Researcher: The target is ferrous iron transport protein A: MKNLREAKIGETVTVVKLRGEGAVKRRIMDMGLTKGATVYIRKVAPLGDPIEVTVRGYELSLRKADAELIDVE

The starting nanobody, numbered sequentially along its chain, is: EVQLVESGGGLVQPGGSLRLSCAASGGGSPIKTMGWFRQAPGKEREFVAAIGWSSGGTAYADSVKGRFTISADNSKNTAYLQMNSLKPEDTAVYYCAKIRLLFEYDWGQGTLVTVSS

Folding the sequences together gives this model.
Amino acid sequence: MKNLREAKIGETVTVVKLRGEGAVKRRIMDMGLTKGATVYIRKVAPLGDPIEVTVRGYELSLRKADAELIDVE
Amino acid sequence: EVQLVESGGGLVQPGGSLRLSCAASGGGSPIKTMGWFRQAPGKEREFVAAIGWSSGGTAYADSVKGRFTISADNSKNTAYLQMNSLKPEDTAVYYCAKIRLLFEYDWGQGTLVTVSS
Repeated sequence: MKNLREAKIGETVTVVKLRGEGAVKRRIMDMGLTKGATVYIRKVAPLGDPIEVTVRGYELSLRKADAELIDVE
Repeated sequence: EVQLVESGGGLVQPGGSLRLSCAASGGGSPIKTMGWFRQAPGKEREFVAAIGWSSGGTAYADSVKGRFTISADNSKNTAYLQMNSLKPEDTAVYYCAKIRLLFEYDWGQGTLVTVSS
């Protein structure tokens, strides 16, 4: 199972599972990163952190630690 | 540093409507994504809605879907939150936010919304 941090620029992935608990997981879900959502990798900073994605048509940037909580296929 | 000024809060009866505005000025970097959050007394600040500044794509918390609409007017550097079918549980201070990262935000001062009969 790969996570969102492992996706490459230009790749579109689908959210399979959210790791984490409580408020972190709720915020990830609220902002559209829910099971079945498609996520497009727009930019990756030179050191791989942060990454910028498109989800639900809007741009959202994530630290690698948060992206690692999001399993994708 | 961006300055965000919310307006439009007030007292409204259940079932009523309010429109919040958030005017953005200053700041060193362009706005990519704006959002609304709210905080009821004794509660944690919670996500309400987000909008992509250029794209117009939106996300909403489940508790407000179908009742609230976020929008933006890029020419005025302003985001809006149209709140319909208001309930007492919507009572909170509403904060505008420039969303830099999933957990990193620049906040406005807040505007109080009270829903009570």

Modeller: All the structures and binding changes here are computed predictions, not measurements.

Researcher: Should G to A at position 57 and L to F at position 101 go into the nanobody's affinity-maturation round?

Modeller: No; they seem to undermine predicted binding badly. In the template, G57 in CDR2 grazes the target's R56, G57 and Y58, while L101 in CDR3 rests against target P50, S61, L62 and R63. Both changes add bulk, so crowding is possible, but the variant can't be placed reliably and neither can be singled out.

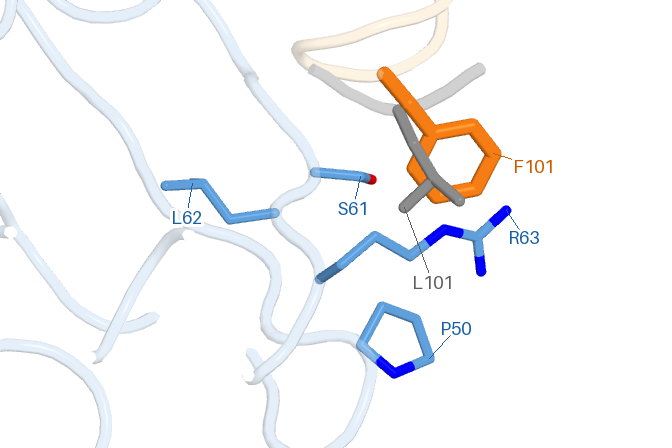
L to F at position 101 is shown by target P50, S61, L62 and R63, with the old side chain gray, the new one orange and target residues blue. In every panel, a dashed line is a polar contact in that particular model; the description keeps to bonds found in a majority of the models.

Researcher: What's your best estimate for L to Y at position 102: does it strengthen, weaken or preserve binding?

Modeller: Weakens it greatly, by this estimate. The template's L102, in CDR3, nestles among target I28, M31, L62 and D66, and its backbone hydrogen-bonds to that of target S61. The variant's placement is uncertain, but a larger ring with a polar tip may fit this mostly greasy patch poorly.

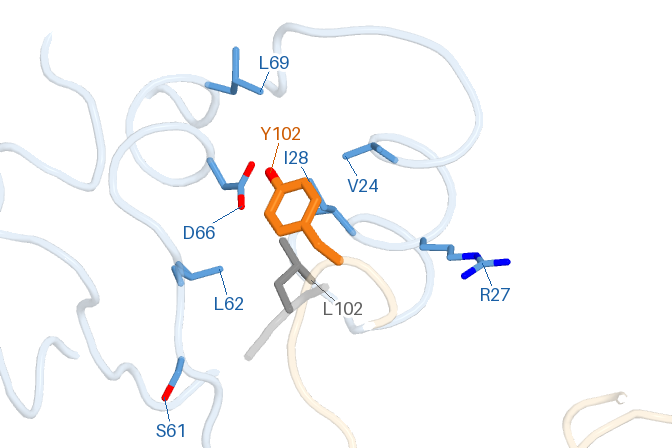
L to Y at position 102 is shown among target I28, S61, L62 and D66.

Researcher: Does T to N at position 33, with L to A at position 101, improve complementarity?

Modeller: No, modelled binding worsens sharply, and no dependable complex emerges. The template's T33, in CDR1, lies against target Y58 and hydrogen-bonds to the backbone of target E59. Asparagine may not reproduce that geometry, and alanine removes most of the leucine's contact surface. Either could be responsible.

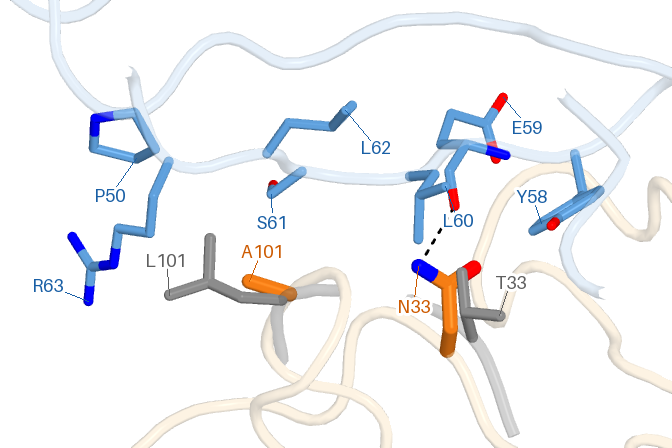
T to N at position 33 and L to A at position 101 appear with target P50, Y58, E59 and S61.

Researcher: Is F to Y at position 103 likely to strengthen binding?

Modeller: No, it's predicted to weaken it considerably. Either ring at this CDR3 position meets target V24, R27 and D66. Nearby, binder L102 gains contact with target R27, but binder L101 loses target L62 and R63. Accommodating the added hydroxyl may shift the loop unfavorably.

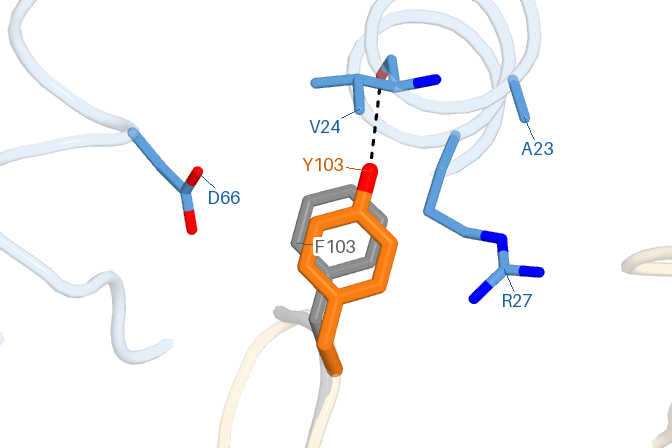
F to Y at position 103 is shown beside target V24, R27 and D66.

Researcher: What happens to binding if we go with G to V at position 57?

Modeller: It's expected to get much weaker. The template's glycine lies just off the target stretch from R56 to Y58. Valine may lack room there, or resist a backbone shape that glycine allows, though there's no trustworthy bound structure to settle it.

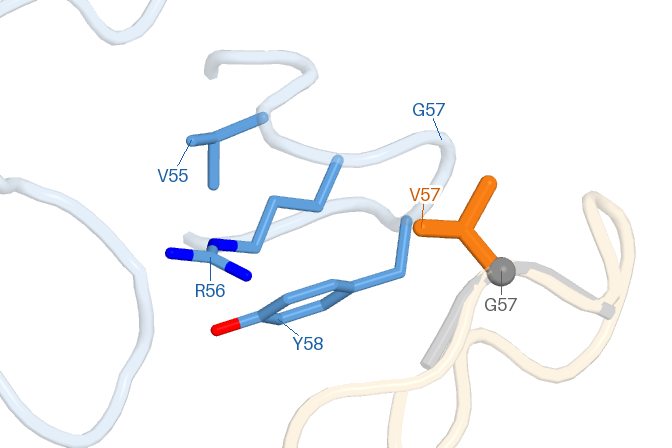
G to V at position 57 is laid onto the template's pose near target R56, G57 and Y58.

Researcher: T to N at position 33 with Y to I at position 105: keep or toss?

Modeller: Toss; computed binding worsens greatly, and the new contacts are uncertain. Isoleucine can't supply the hydroxyl of Y105, a CDR3 residue that hydrogen-bonds to target R27. Asparagine again puts the contacts with target Y58 and E59 at risk, but neither step containing it isolates its effect.

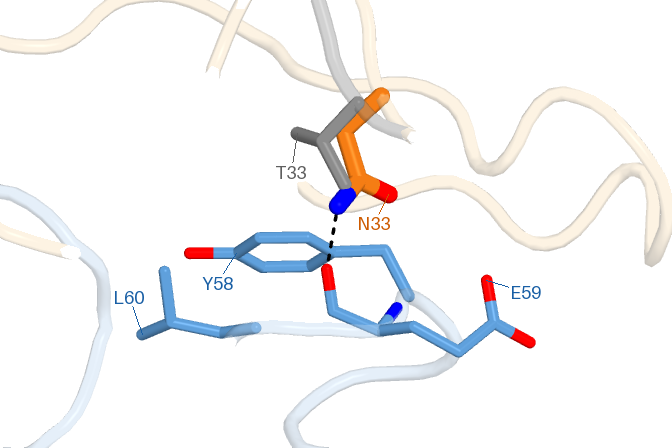
T to N at position 33 is shown by target Y58, E59 and L60.

Researcher: Should we take forward I to Y at position 51, G to K at 52, G to M at 57 and Y to W at 105?

Modeller: No; together they seem to undermine predicted binding severely. The template's I51, G52 and G57 only skim the target around Y58, and larger residues could crowd CDR2. Tryptophan may also disrupt the hydrogen bond to target R27. Without a credible placement, the cause stays open.

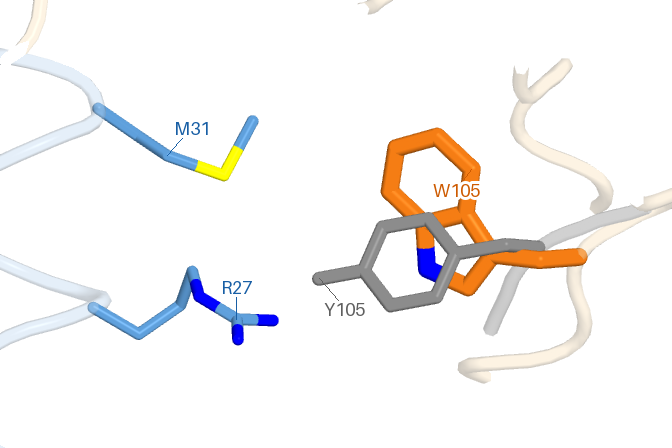
Y to W at position 105 is overlaid on the template's pose beside target R27 and M31.

Researcher: What's your estimate for S to R at position 54, R to P at 100, L to A at 101 and E to D at 104?

Modeller: Much weaker binding is predicted, with no clear bound arrangement. In the template, S54 in CDR2 has no steady partner, while in CDR3, R100 brushes target S61 and E104 forms a salt bridge with target R63. Proline restricts the backbone, alanine shrinks the surface offered to target P50, and aspartate shortens the acid's reach. No single change can be blamed.

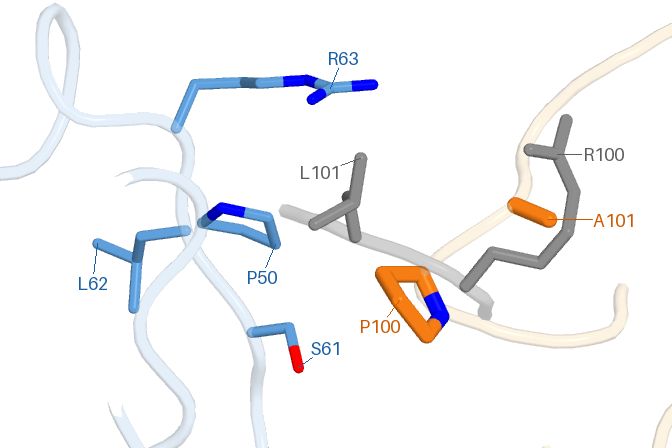
R to P at position 100 and L to A at position 101 are laid onto the template's pose by target P50, S61, L62 and R63.

Researcher: Does G to T at position 57 improve the fit?

Modeller: No, modelled binding worsens markedly, and the nanobody's position is unresolved. Threonine branches like valine, and its hydroxyl brings no rescue beside target R56 to Y58. That suggests glycine's small size or backbone freedom matters here.

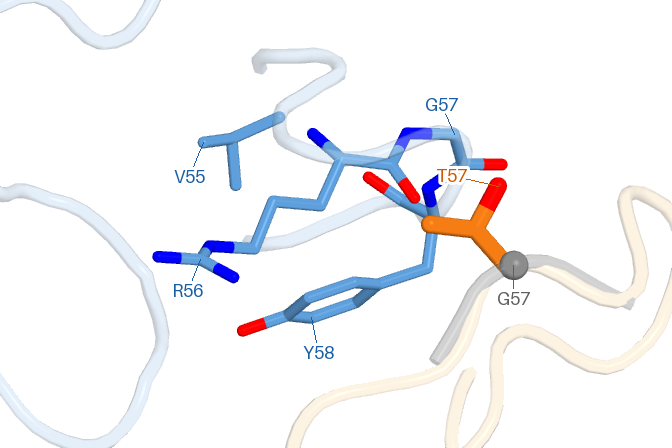
G to T at position 57 is overlaid on the template's pose near target R56, G57 and Y58.

Researcher: Is S to R at position 55, with T to D at position 58, likely to strengthen binding?

Modeller: Yes, that's the prediction, so this becomes the template. In CDR2, T58 hardly engages the target, whereas D58 makes a backbone-mediated hydrogen bond with target R56, whose charge may also suit an acid. Binder R55 gives up serine's hydrogen bond to the backbone of target G57 and approaches the similarly charged target R42. Framework contact with target R27 passes from F37 to F47. The aspartate looks more favorable chemically, but the gain belongs to the pair.

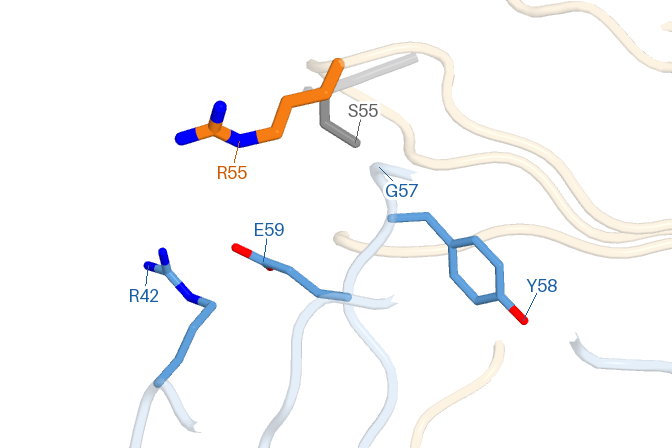
S to R at position 55 is shown with target R42, G57, Y58 and E59.

Researcher: What happens with A to L at position 59?

Modeller: Predicted binding gets weaker, so the template stays. At this CDR2 position, leucine keeps alanine's contacts with target M31 and Y58 and adds target G32. A backbone hydrogen bond forms between binder G57 and target G57, while binder F47 loses target R27. These contacts don't clearly explain the decline.

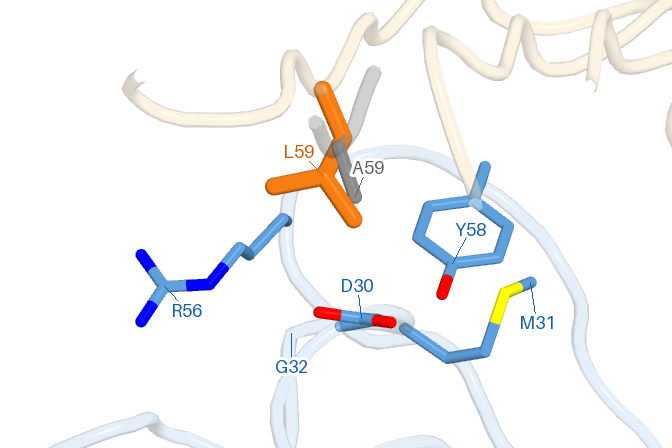
A to L at position 59 is shown among target M31, G32, R56 and Y58.

Researcher: Y to F at position 105: keep or toss, binding-wise?

Modeller: Toss; computed binding falls steeply. Without the hydroxyl, the ring leans on target R27 instead of hydrogen-bonding to it. The backbone of binder L102 picks up a bond to that arginine, but binder F47 and A59 lose target R27 and M31, respectively. In this template, the exchange seems a poor one.

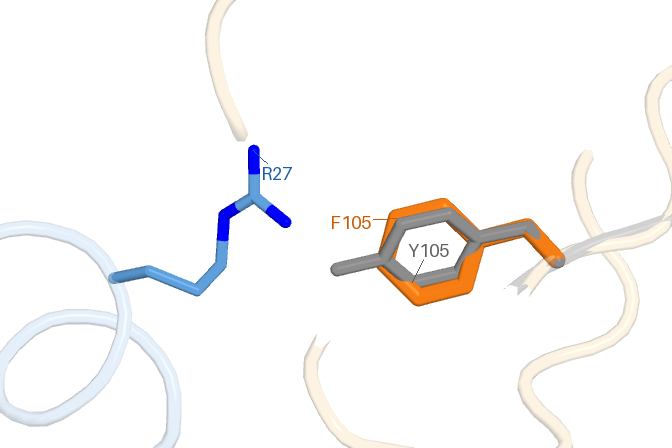
Y to F at position 105 is shown next to target R27.

Researcher: Should K to Y at position 32, R to S at 55, I to F at 99 and L to T at 101 go into the maturation round?

Modeller: No; they seem to undermine predicted binding heavily. The template's K32, in CDR1, forms a salt bridge with target E52 that tyrosine can't make. Phenylalanine may crowd target M31, which I99 in CDR3 touches, and threonine offers less hydrophobic surface than leucine. Serine removes a positive charge near target R42, but the complex is too uncertain to separate these effects.

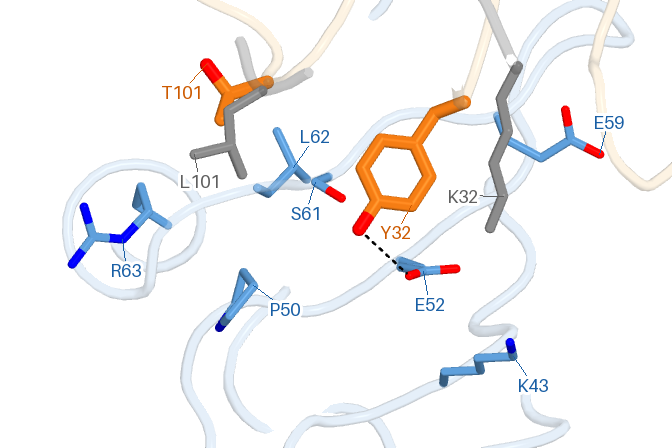
K to Y at position 32 and L to T at position 101 appear with target K43, P50, E52 and R63.

Researcher: Would you estimate that R to S at position 55, with Y to F at position 105, strengthens, weakens or preserves binding?

Modeller: Weakens it greatly, by this estimate. Serine ends the like-charge pairing with target R42 and regains its bond to the backbone of target G57. Yet binder F105 again trades a hydrogen bond for packing against target R27, with the same losses at binder F47 and A59. Restoring serine apparently can't offset that.

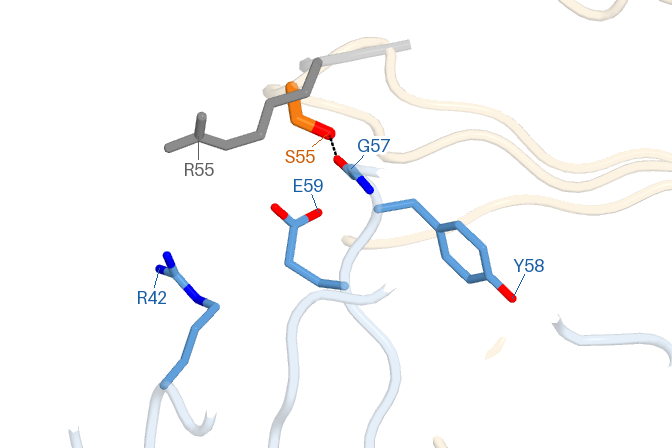
R to S at position 55 is shown near target R42, G57, Y58 and E59.

Researcher: Do R to S at position 55, A to L at 59, L to Y at 101 and Y to F at 105 improve complementarity?

Modeller: Yes, modelled binding improves, and all four enter the template. Binder S55 hydrogen-bonds to target E59, and binder L59 reaches target R56 as well as M31 and Y58. Binder Y101 keeps target P50, S61 and R63 but loses L62. Target R27 lies against binder F105 and bonds to the backbone of binder L102.

Elsewhere, framework E44 gains a salt bridge with target R26 and binder F103 reaches target I28, while binder F47 and L102 lose target R27 and D66, respectively. The other three changes fare poorly in earlier steps without Y101, so the combination may seat the nanobody differently. No step tests that tyrosine alone.

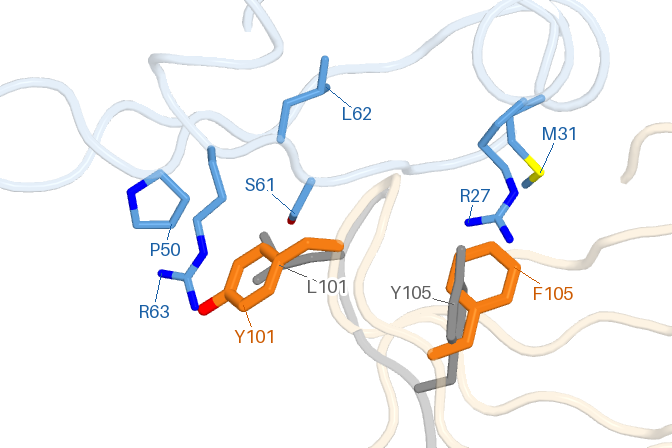
L to Y at position 101 and Y to F at position 105 appear with target R27, P50, S61 and R63.

Researcher: Is S to R at position 54 likely to strengthen binding?

Modeller: Yes, stronger binding is predicted, and it joins the template. Where serine has no lasting contact, arginine lies along target R42 and E59, making a salt bridge and a backbone hydrogen bond with the glutamate. Binder S55 adds a backbone bond to it too. These gains appear to outweigh the like charge of target R42 and the lost bridge between binder K32 and target E52.

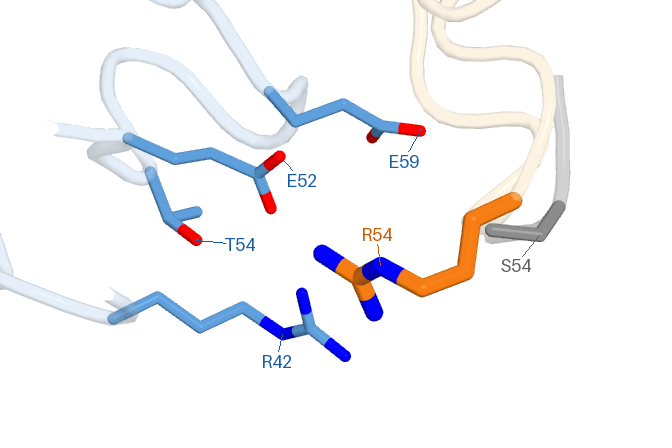
S to R at position 54 is shown by target R42, E52 and E59.

Researcher: Which design is best overall?

Modeller: This template, which is predicted to bind far better than the start. It carries S to R at position 54, T to D at 58, A to L at 59, L to Y at 101 and Y to F at 105: EVQLVESGGGLVQPGGSLRLSCAASGGGSPIKTMGWFRQAPGKEREFVAAIGWRSGGDLYADSVKGRFTISADNSKNTAYLQMNSLKPEDTAVYYCAKIRYLFEFDWGQGTLVTVSS

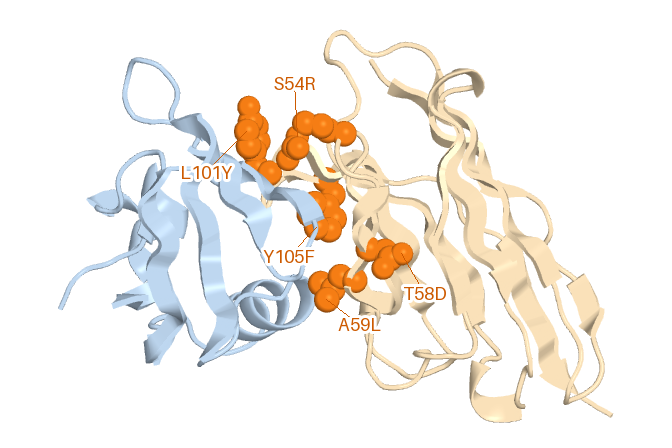
The whole final complex is shown with the target pale blue, the binder pale orange and side chains that differ from the start as orange spheres.

Researcher: What does this target want from a binder?

Modeller: The predictions favor a hydrophobic CDR3 over target V24, R27, I28, M31 and L62, with leucine at binder position 102 and phenylalanine at 103. Tyrosine is best avoided at both. Beside them, binder Y101 covers target P50, S61 and R63, and an acid at 104 pairs with that arginine.

They also favor polar partners for target E59: arginine at binder position 54, with hydrogen bonds from binder T33, W53 and S55. Binder T33, A50 and L59 surround the neighboring target Y58. Aspartate at binder position 58 is supported only as half of a pair, and its bond to target R56 isn't evident in the final complex.

Binder position 57 is best left as glycine, since valine and threonine each carry a large predicted cost. Binder L59 and F105 are favored only in combination with S55 and Y101, so avoid borrowing either on its own.